# What proteasome assembly chaperone 4 asks of a small helical binder

The target was proteasome assembly chaperone 4 from Glomeromycetes, a group of fungi; the stretch used may be one domain of the protein. Proteins of this family help assemble the proteasome's core particle. The binder was a 78-residue minibinder built mainly from helices.

Target sequence: MPSEPTTPLCKVYNSTHLFINQKVLFQITTFEDSAFIWVGVAENEVLGNLAVAMPPISSRNNNNNIKASATTILTKDLTETSKQFGQKLATKFKKQFFVSFNLPSNADQMMFSFAEKKVISMINEIWIP

Starting design: SPFTEAQLERILRGLLIILVVLIKERAKRPGVSPETVRRADDLYEELERDNRRAPSTEEAIRQTVDVASRVDDLFNAQ

A model of the two together, with the target as the first chain:
């Protein structure tokens, strides 16, 4: 059988944004109908939390209220922010998402909202509807 | 379990990809040993090859456990 040309397994998009005095690092890795969202801070780049969300099962009845199924794979602090955001993303974009939010333990809702907004902005530039 | 068997297989394959990508991205940093870079590149090439062949669920599980152990050694060693 003829071998197919090698296609990239994935594409990696990196950015850095400053929240107050904290450098926040963003990495989005896209692969077949999926993305991995990693968020961390400079000088403490860990993979401590990880959740996965699967796209909603399509329905003929045009129901936009069906939410993605999601579960936590790893957690160091029992937070559910990665799972909740993953569910939101998979519901919105109809793709599989892995989400790893690794913000400092003292991160507040404003920092999480900042990170979520930047991720969505990056996704929208990567996947133009 | 909230996932079907097909979804679990897809999740496991995705985990392999993200773990290897994390290793490769970390390997770009100064101070990383040449062997770590080489192993990350080897893992990525292996995963790219295996992804084209659609490994079985059992094989994907074994690969995921192996890669997770390697990532733990690199990122979160205890």
């Amino acid at each position: 059988m003829p071998s197919e040309p090698t296609t990239p397994l994935c594409k990696v998009y990196n950015s850095t944004h400053l929240f107050i005095n904290q450098k926040v690092l963003f990495q989005i890795t896209t692969f077949e109908d999926s993305a991995f969202i990693w968020v961390g801070v400079a000088e403490n780049e860990v993979l401590g939390n990880l959740a996965v969300a699967m796209p909603p099962i399509s329905s003929r009845n045009n129901n936009n209220n069906i939410k993605a199924s999601a579960t936590t794979i790893l957690t160091k602090d029992l937070t559910e922010t990665s799972k909740q955001f993953g569910q939101k993303l998979a519901t919105k974009f109809k793709k599989q998402f892995f989400v790893s939010f690794n913000l400092p333990s003292n991160a507040d809702q404003m920092m999480f909202s900042f990170a979520e907004k930047k991720v969505i902005s990056m996704i929208n530039e990567i996947w133009i509807p | 379990s909230p996932f079907t068997e097909a979804q679990l297989e897809r999740i496991l394959r995705g985990l392999l990809i993200i773990l290897v990508v994390l290793i490769k991205e970390r390997a770009k940093r100064p101070g990383v040993s040449p062997e770590t870079v080489r192993r990350a590149d080897d893992l990525y090439e292996e995963l790219e090859r295996d992804n084209r062949r659609a490994p079985s669920t059992e094989e994907a599980i074994r690969q995921t456990v192996d890669v997770a152990s390697r990532v733990d050694d690199l990122f979160n060693a205890q």

## The starting design and how it sat

Helix 1 of the binder carried most of the interface. Its Ile11, Leu15, Ile17, Ile18, Val21 and Leu22 lay against a largely greasy target surface that included Leu9, Phe31, Phe36, Leu47, Val52, Ile73 and Phe98. Polar contacts flanked them: binder Arg10 hydrogen-bonded to the backbone of target Asp33, Arg26 did the same at target Glu45, and Arg29 formed a salt bridge with Glu45. In the loop before the helix, binder Phe3 packed against target Met54, Ser69, Ala70 and Thr71. From helix 2, binder Tyr44 and Glu48 rested on target Leu9.

Structures and binding effects here are all computed, and only experiments could confirm them. Each variant was compared with the best design so far.

## Ile17 to Leu, Glu25 to Met, Arg26 to Asn

The first variant combined isoleucine 17 to leucine, glutamate 25 to methionine and arginine 26 to asparagine. Predicted binding was reduced, so the starting design remained the best design so far. Binder Ile17 had packed on target Leu9 and Phe31, Glu25 had made only marginal contact, and Arg26 had held the backbone of target Glu45. The variant gave no reliable model of the complex, so its new contacts are unknown. The shorter, uncharged asparagine may have been a poor substitute for arginine beside Glu45.

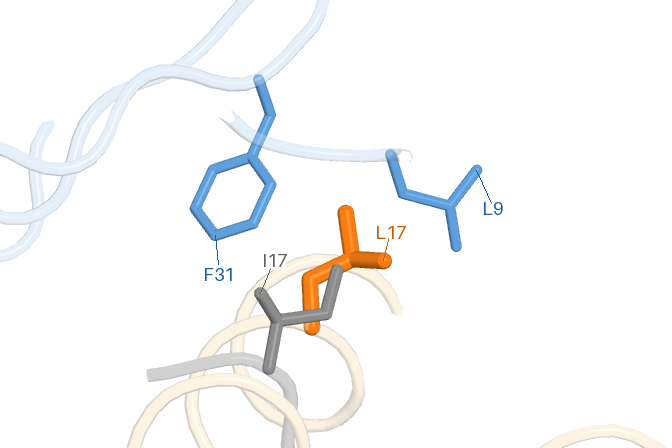
Close-up of isoleucine 17 to leucine, with the old side chain gray, the new one orange, and target Leu9 and Phe31 blue. Only one of the repeated predictions is pictured each time, with dashes for its possible hydrogen bonds; the text follows the consensus of the predictions, so the two can differ.

## Ile17 to Phe, Val21 to Ile, Asn76 to Gln

Next came isoleucine 17 to phenylalanine, valine 21 to isoleucine and asparagine 76 to glutamine. This variant also had reduced predicted binding and was set aside. Binder Ile17 had packed on target Leu9 and Phe31, and Val21 on target Thr29, while Asn76 had no steady partner. No trustworthy pose emerged. Both helix 1 mutations added bulk at the interface, which may have been hard to accommodate.

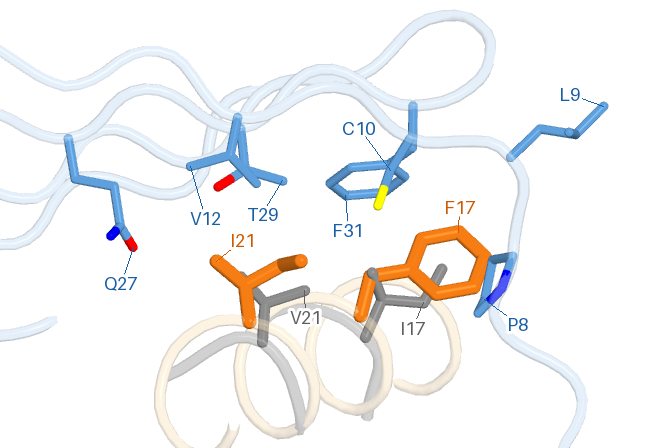
Close-up of valine 21 to isoleucine and isoleucine 17 to phenylalanine, with target Pro8, Leu9, Cys10, Val12, Gln27, Thr29 and Phe31.

## Pro2 to Phe, Arg10 to Phe, Leu47 to Phe

Three phenylalanines went in together: proline 2 to phenylalanine, arginine 10 to phenylalanine and leucine 47 to phenylalanine. Predicted binding fell again, and the starting design was kept. Binder Pro2 and Leu47 had only grazed target Ser69 and Leu9. Arg10 had done more, bonding to the backbone of target Asp33 and packing on Met54 and Gln96. The placement of the variant was uncertain, but a phenylalanine side chain cannot make arginine's hydrogen bond, a likely part of the loss.

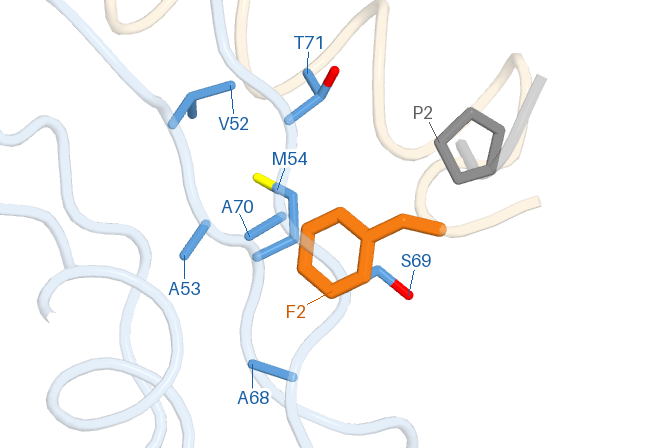
Close-up of proline 2 to phenylalanine, the variant laid onto the earlier design's pose, with target Val52, Ala53, Met54, Ala68, Ser69, Ala70 and Thr71.

## Pro2 to Ile, Gln7 to Glu, Arg70 to Glu

This variant carried proline 2 to isoleucine, glutamine 7 to glutamate and arginine 70 to glutamate. Predicted binding was greatly improved, and it became the best design so far. Binder Glu7 kept the packing of Gln7 on target Met54 and added a salt bridge with target Arg60. Ile2 gained a hydrogen bond from its own backbone to Arg60, whereas position 70 had no steady contact before or after. Elsewhere, binder Val21 picked up target Cys10 and Leu22 lost its packing on Leu47. The new charge pair probably helped, though the three mutations were not separated.

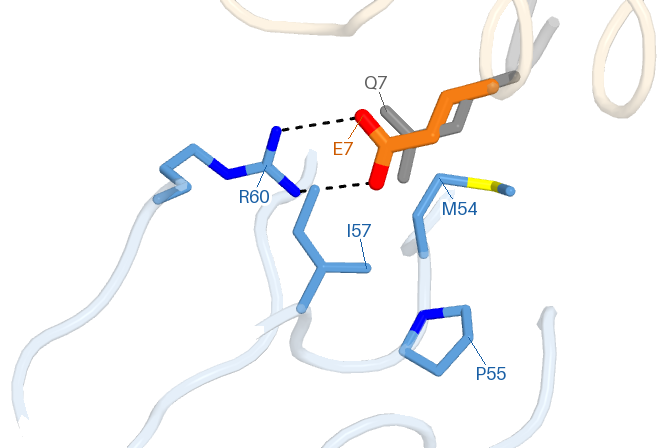
Close-up of glutamine 7 to glutamate, with target Met54, Pro55, Ile57 and Arg60.

## Glu7 to Leu, Ile11 to Leu, Glu48 to Ile

Glutamate 7 to leucine, isoleucine 11 to leucine and glutamate 48 to isoleucine were tried on that design. Predicted binding was sharply reduced, and the mutations were dropped. Binder Glu7 had bridged to target Arg60, Ile11 had packed on target Val52, Met54 and Phe98, and Glu48 had hydrogen-bonded to the backbone of Leu9. The new pose could not be trusted. Leucine has no charge to offer Arg60, so losing that pair is one plausible cause.

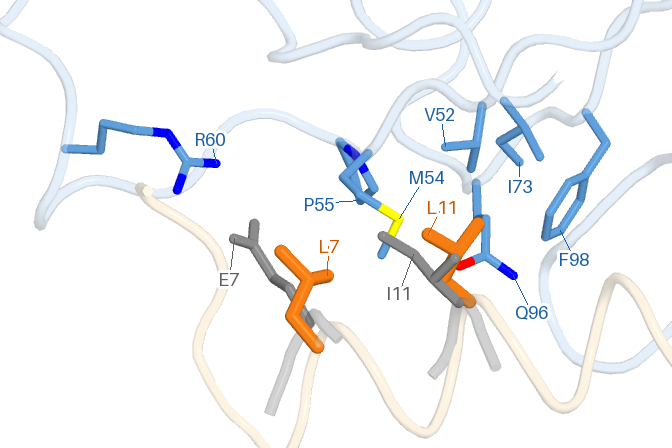
Close-up of isoleucine 11 to leucine and glutamate 7 to leucine, the variant laid onto the earlier design's pose, with target Val52, Met54, Pro55, Arg60, Ile73, Gln96 and Phe98.

## Ile2 to Pro, Ile18 to Thr, Leu74 to Ala

Here the mutations were isoleucine 2 to proline, isoleucine 18 to threonine and leucine 74 to alanine. The result was much reduced predicted binding, with no change to the best design so far. Binder Ile2 had bonded through its backbone to target Arg60, and Ile18 had packed among target Phe31, Phe36 and Phe98; Leu74 had no steady contact. No firm pose was available for the variant. Threonine is smaller and more polar than isoleucine, and probably suited those three aromatic residues less well.

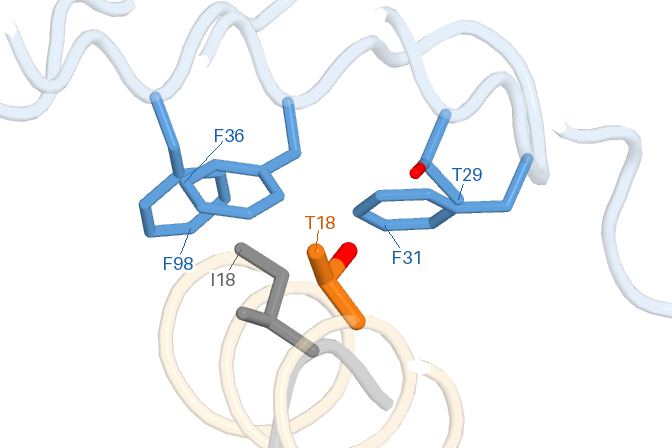
Close-up of isoleucine 18 to threonine, the variant laid onto the earlier design's pose, with target Thr29, Phe31, Phe36 and Phe98.

## Phe3 to Gly, Glu7 to Lys, Arg10 to Gln

Phenylalanine 3 to glycine, glutamate 7 to lysine and arginine 10 to glutamine all fell on contact positions. Predicted binding dropped by a large margin, and the previous design stayed in place. Binder Phe3 had covered target Met54, Ser69, Ala70 and Thr71, Glu7 had paired with target Arg60, and Arg10 had held the backbone of Asp33. What replaced these contacts could not be modelled with confidence. Lysine would have put a positive charge near the positive Arg60, a likely source of repulsion.

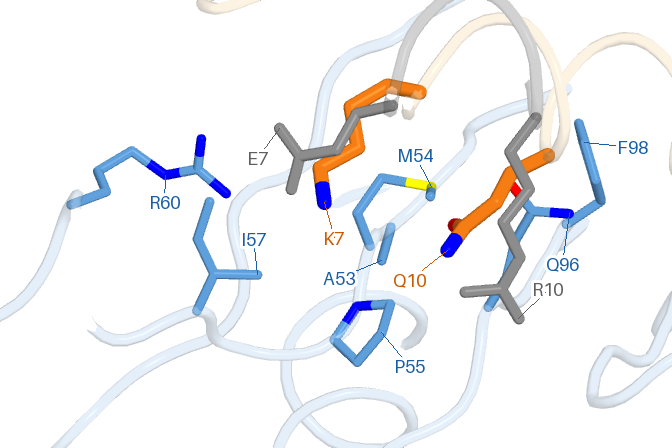
Close-up of arginine 10 to glutamine and glutamate 7 to lysine, the variant laid onto the earlier design's pose, with target Ala53, Met54, Pro55, Ile57, Arg60, Gln96 and Phe98.

## Arg10 to Ile, Ile11 to Leu, Gly14 to Pro

The next variant had arginine 10 to isoleucine, isoleucine 11 to leucine and glycine 14 to proline. It was predicted to bind far less well and was not carried forward. Binder Arg10 and Ile11 had been making the contacts already described, while Gly14 had touched target Phe31, Gln96 and Phe98 only lightly. The resulting complex was not confidently placed. Proline tends to disrupt helices, and position 14 lies within helix 1, so a disturbed helix may have contributed.

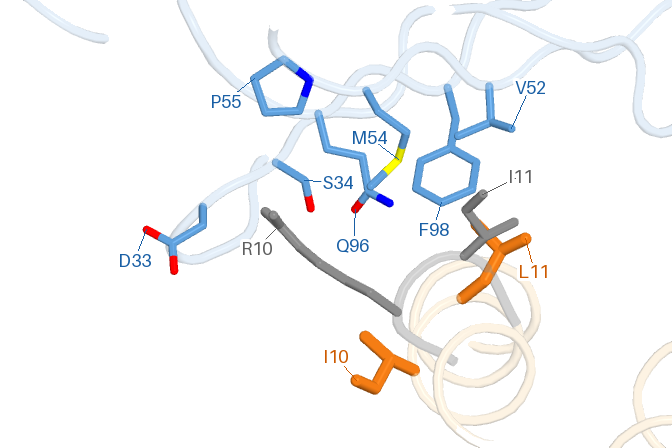
Close-up of isoleucine 11 to leucine and arginine 10 to isoleucine, with target Asp33, Ser34, Val52, Met54, Pro55, Gln96 and Phe98.

## Ile2 to Glu, Glu7 to Gln, Glu25 to Arg

Isoleucine 2 to glutamate, glutamate 7 to glutamine and glutamate 25 to arginine were combined. Predicted binding was reduced, and the best design so far held. This time the pose was readable. Binder Gln7 still packed on target Met54 but had lost the salt bridge with Arg60, and Glu2 no longer made the backbone hydrogen bond to Arg60. Arg25 made the same sort of glancing contacts as Glu25. Loss of the negative charge at position 7 probably weakened the pairing with Arg60.

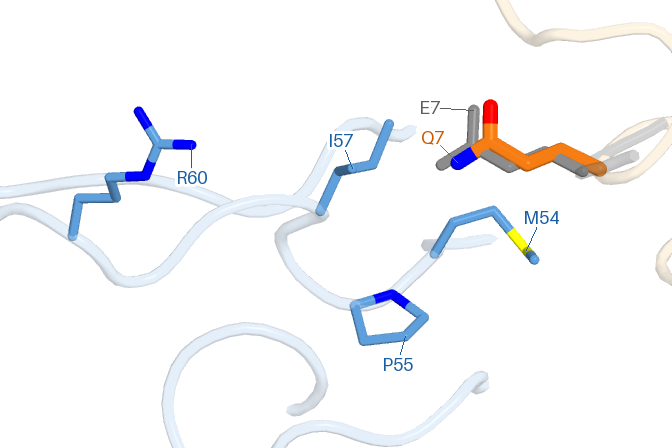
Close-up of glutamate 7 to glutamine, with target Met54, Pro55, Ile57 and Arg60.

## Arg10 to Met, Ile17 to His, Leu47 to Val

This set was arginine 10 to methionine, isoleucine 17 to histidine and leucine 47 to valine. Predicted binding was again greatly reduced, leaving the earlier design in front. Binder Arg10 had held the backbone of target Asp33 and packed on Met54 and Gln96; Ile17 had packed on target Leu9 and Phe31, and Leu47 on Leu9. The model gave no clear replacement for any of these. Methionine is long but uncharged, and probably could not make up for arginine's polar contact.

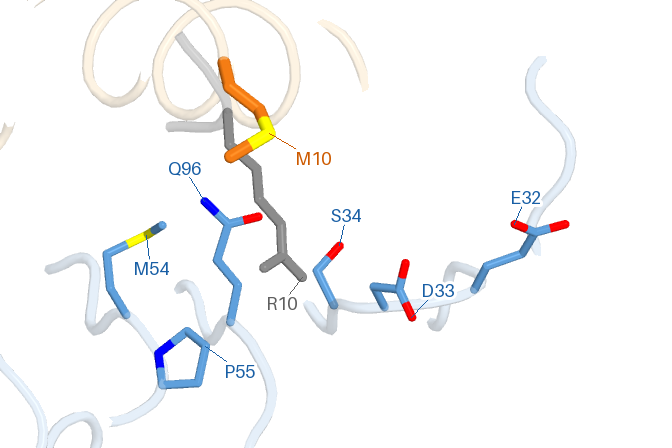
Close-up of arginine 10 to methionine, with target Glu32, Asp33, Ser34, Met54, Pro55 and Gln96.

## Glu7 to Gln, Leu16 to Thr, Pro34 to Ala

Glutamate 7 to glutamine returned, now with leucine 16 to threonine and proline 34 to alanine. Predicted binding was reduced, and the variant was rejected. Positions 16 and 34 had no steady target contact before or after. Binder Gln7 kept target Met54 and lost the bridge to Arg60. Binder Ile18 gained Leu50 and Leu22 gained Leu47, while Leu15 lost Ile73. Losing the charge pair is the likeliest explanation, although the other two mutations could have acted through the binder's own fold.

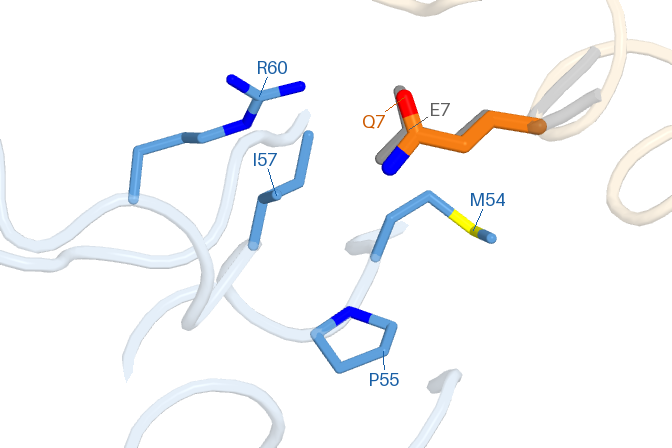
Close-up of glutamate 7 to glutamine in this variant, with target Met54, Pro55, Ile57 and Arg60.

## Ile2 to Gln, Glu7 to Gly, Tyr44 to Phe

The mutations here were isoleucine 2 to glutamine, glutamate 7 to glycine and tyrosine 44 to phenylalanine. A large reduction in predicted binding followed, and nothing was carried forward. Binder Ile2 and Glu7 had both engaged target Arg60, and Tyr44 had packed on Leu9 and hydrogen-bonded to the backbone of Cys10. No dependable pose was produced. Glycine has no side chain with which to pair with Arg60, which probably mattered.

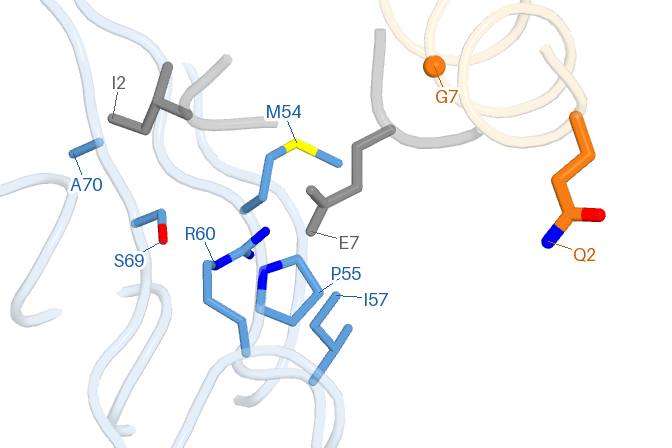
Close-up of glutamate 7 to glycine and isoleucine 2 to glutamine, the variant laid onto the earlier design's pose, with target Met54, Pro55, Ile57, Arg60, Ser69 and Ala70.

## Thr4 to Asn, Leu22 to Tyr, Glu35 to Ala

Threonine 4 to asparagine, leucine 22 to tyrosine and glutamate 35 to alanine came next. Predicted binding was greatly improved, and this variant became the best design so far. Binder Leu22 had only skimmed target Phe36 and Leu47; Tyr22 packed firmly on Leu47. Position 4 kept its light touch on target Ile57 and Arg60, and position 35 had no steady contact. Binder Val65 gained Ile73, Asp72 gained Val46, and Ile17 exchanged Leu9 for Pro8, while Ile11 lost Phe98 and Tyr44 lost Leu9. Tyrosine's larger aromatic side chain may have helped, but the gain belongs to the set.

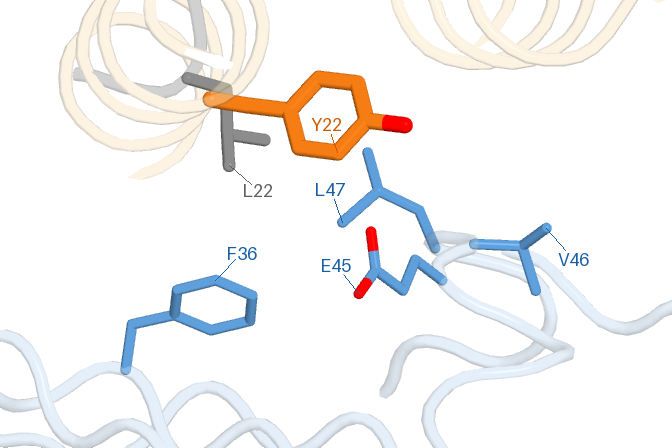
Close-up of leucine 22 to tyrosine, with target Phe36, Glu45, Val46 and Leu47.

## Tyr22 to Leu, Asp41 to Gln, Ala68 to Leu

Tyrosine 22 to leucine reversed one recent mutation, alongside aspartate 41 to glutamine and alanine 68 to leucine. Predicted binding was much reduced, and the best design so far was retained. Yet binder Leu22 packed on both target Phe36 and Leu47, so contacts at that position do not explain the drop. Position 41 had no steady contact throughout, and position 68 lost a faint touch on Leu47. Binder Val65 and Leu15 both lost target Ile73. The cause remains open.

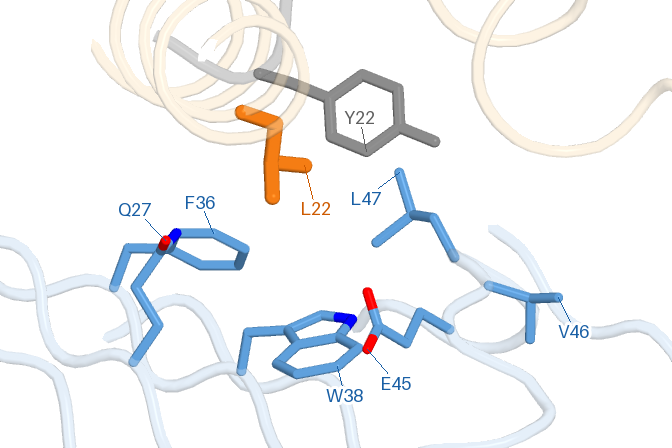
Close-up of tyrosine 22 to leucine, with target Gln27, Phe36, Trp38, Glu45, Val46 and Leu47.

## Lys24 to Arg, Glu48 to Arg, Ala68 to Leu

Alanine 68 to leucine appeared again, with lysine 24 to arginine and glutamate 48 to arginine. Once more, predicted binding was greatly reduced and the variant was discarded. Binder Arg48 actually gained packing on target Thr6, Thr7, Pro8 and Leu9, and Tyr44 regained Leu9. Against that, binder Val65 lost Ile73 and Asp72 lost Val46; position 24 had no steady contact. Those helix 3 losses may have outweighed the gains, but the contacts do not settle it.

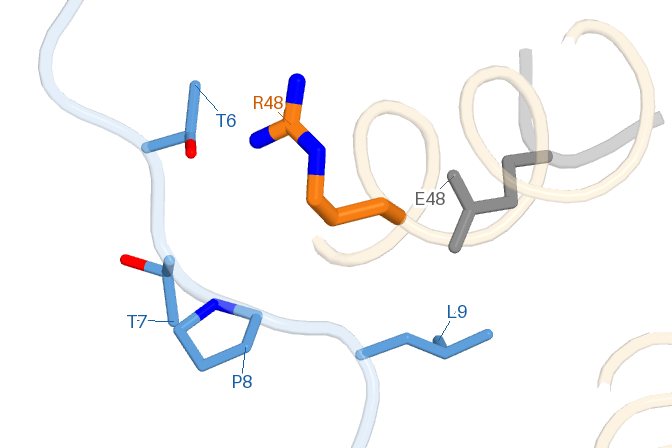
Close-up of glutamate 48 to arginine, the old binder laid onto the new pose, with target Thr6, Thr7, Pro8 and Leu9.

## Glu7 to Arg, Asp72 to Gly, Asp73 to Phe

This variant combined glutamate 7 to arginine, aspartate 72 to glycine and aspartate 73 to phenylalanine. Predicted binding was cut heavily, and the best design so far did not change. Binder Glu7 had bridged to target Arg60 and Asp73 to Lys76, while Asp72 had packed on Val46 and Leu47 and hydrogen-bonded to the backbone of Leu47. The new arrangement was too uncertain to read. All three mutations removed a negative charge, and two of those had faced positive target residues, so lost charge pairing is a likely factor.

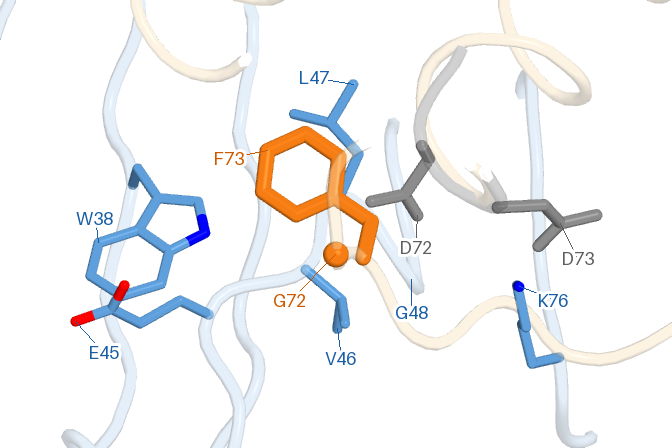
Close-up of aspartate 72 to glycine and aspartate 73 to phenylalanine, the variant laid onto the earlier design's pose, with target Trp38, Glu45, Val46, Leu47, Gly48 and Lys76.

## Arg10 to Leu, Val21 to Gln, Asp72 to Glu

Arginine 10 to leucine, valine 21 to glutamine and aspartate 72 to glutamate were tested together. Predicted binding was greatly reduced, and the variant was not adopted. The binder shifted on the target. Leu10 and Gln21 had no steady contacts, where Arg10 had held Asp33 and Ser34 and Val21 had packed on Cys10 and Thr29. Binder Glu72 left Leu47 for target Met54 and Ser69, Phe3 lost Ser69 and Ala70, and Ile2 lost Arg60. Leucine cannot make arginine's hydrogen bonds, which may have helped loosen the original placement.

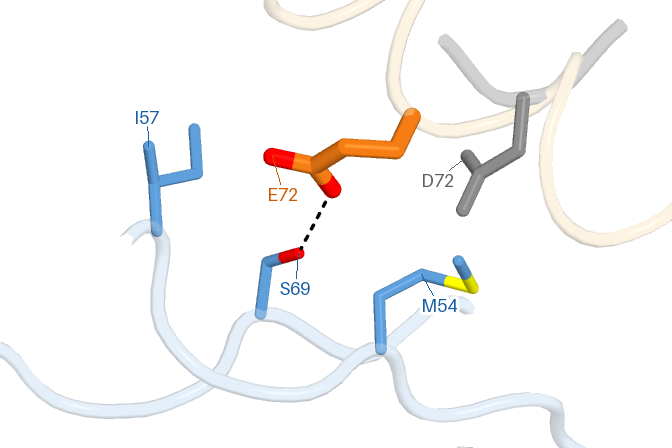
Close-up of aspartate 72 to glutamate, the old binder laid onto the new pose, with target Met54, Ile57 and Ser69.

## The overall best design

The best design overall was the variant that introduced Asn4, Tyr22 and Ala35 on top of Ile2, Glu7 and Glu70. Its predicted binding was greatly improved over the starting design, and its modelled interface was confident.

Final design: SIFNEAELERILRGLLIILVVYIKERAKRPGVSPATVRRADDLYEELERDNRRAPSTEEAIRQTVDVASEVDDLFNAQ

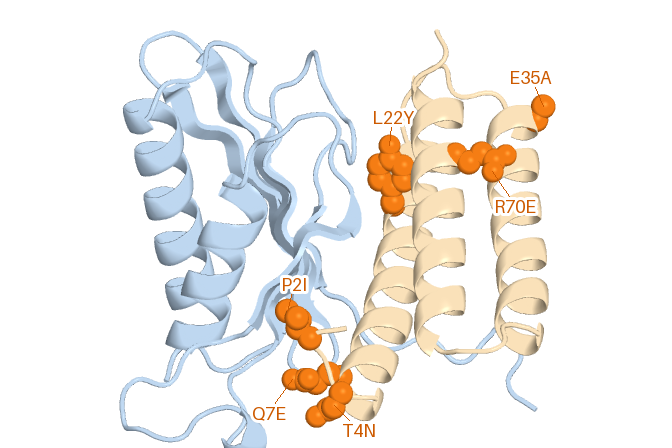
The whole final complex, with the target pale blue, the binder pale orange, and the side chains that differ from the start shown as orange spheres.

## What this target wants from a binder

The predictions favor a greasy helix 1 framed by well-placed charges. At binder position 7 they favor glutamate, which pairs with target Arg60. Glutamine, leucine, lysine, glycine and arginine all appeared in variants with reduced predicted binding, though always with other mutations. At position 10 they favor arginine, which reaches target Asp33 and Ser34 while packing on Met54 and Gln96; no replacement, whether greasy or polar, came out ahead.

Along the helix, Ile11, Leu15, Ile17, Ile18 and Val21 suit the target's hydrophobic and aromatic surface. Polar replacements at 17, 18 and 21 accompanied large losses, but leucine or phenylalanine at 17 did no better, so greasiness alone does not seem to be enough. Tyrosine at 22 came with a large gain, and its packing on target Leu47 fits that, but its own share is unproven. Phe3 covers target Met54 and the strand from Ser69 to Thr71, and losing it to glycine came with a large drop.

At the far end, Arg26 and Arg29 answer target Glu45, while helix 3 offers Asp72 to the backbone of Leu47 and Asp73 to Lys76. Even glutamate at 72 came with a shifted pose, hinting that length as well as charge may matter there.

The predictions advise against placing positive charge near target Arg60, stripping the acidic residues from the end of helix 3, or putting proline into helix 1. Leucine at position 68 also deserves caution, since both variants carrying it fared much worse. Because mutations came in threes, these lessons are best taken as hypotheses to test one at a time.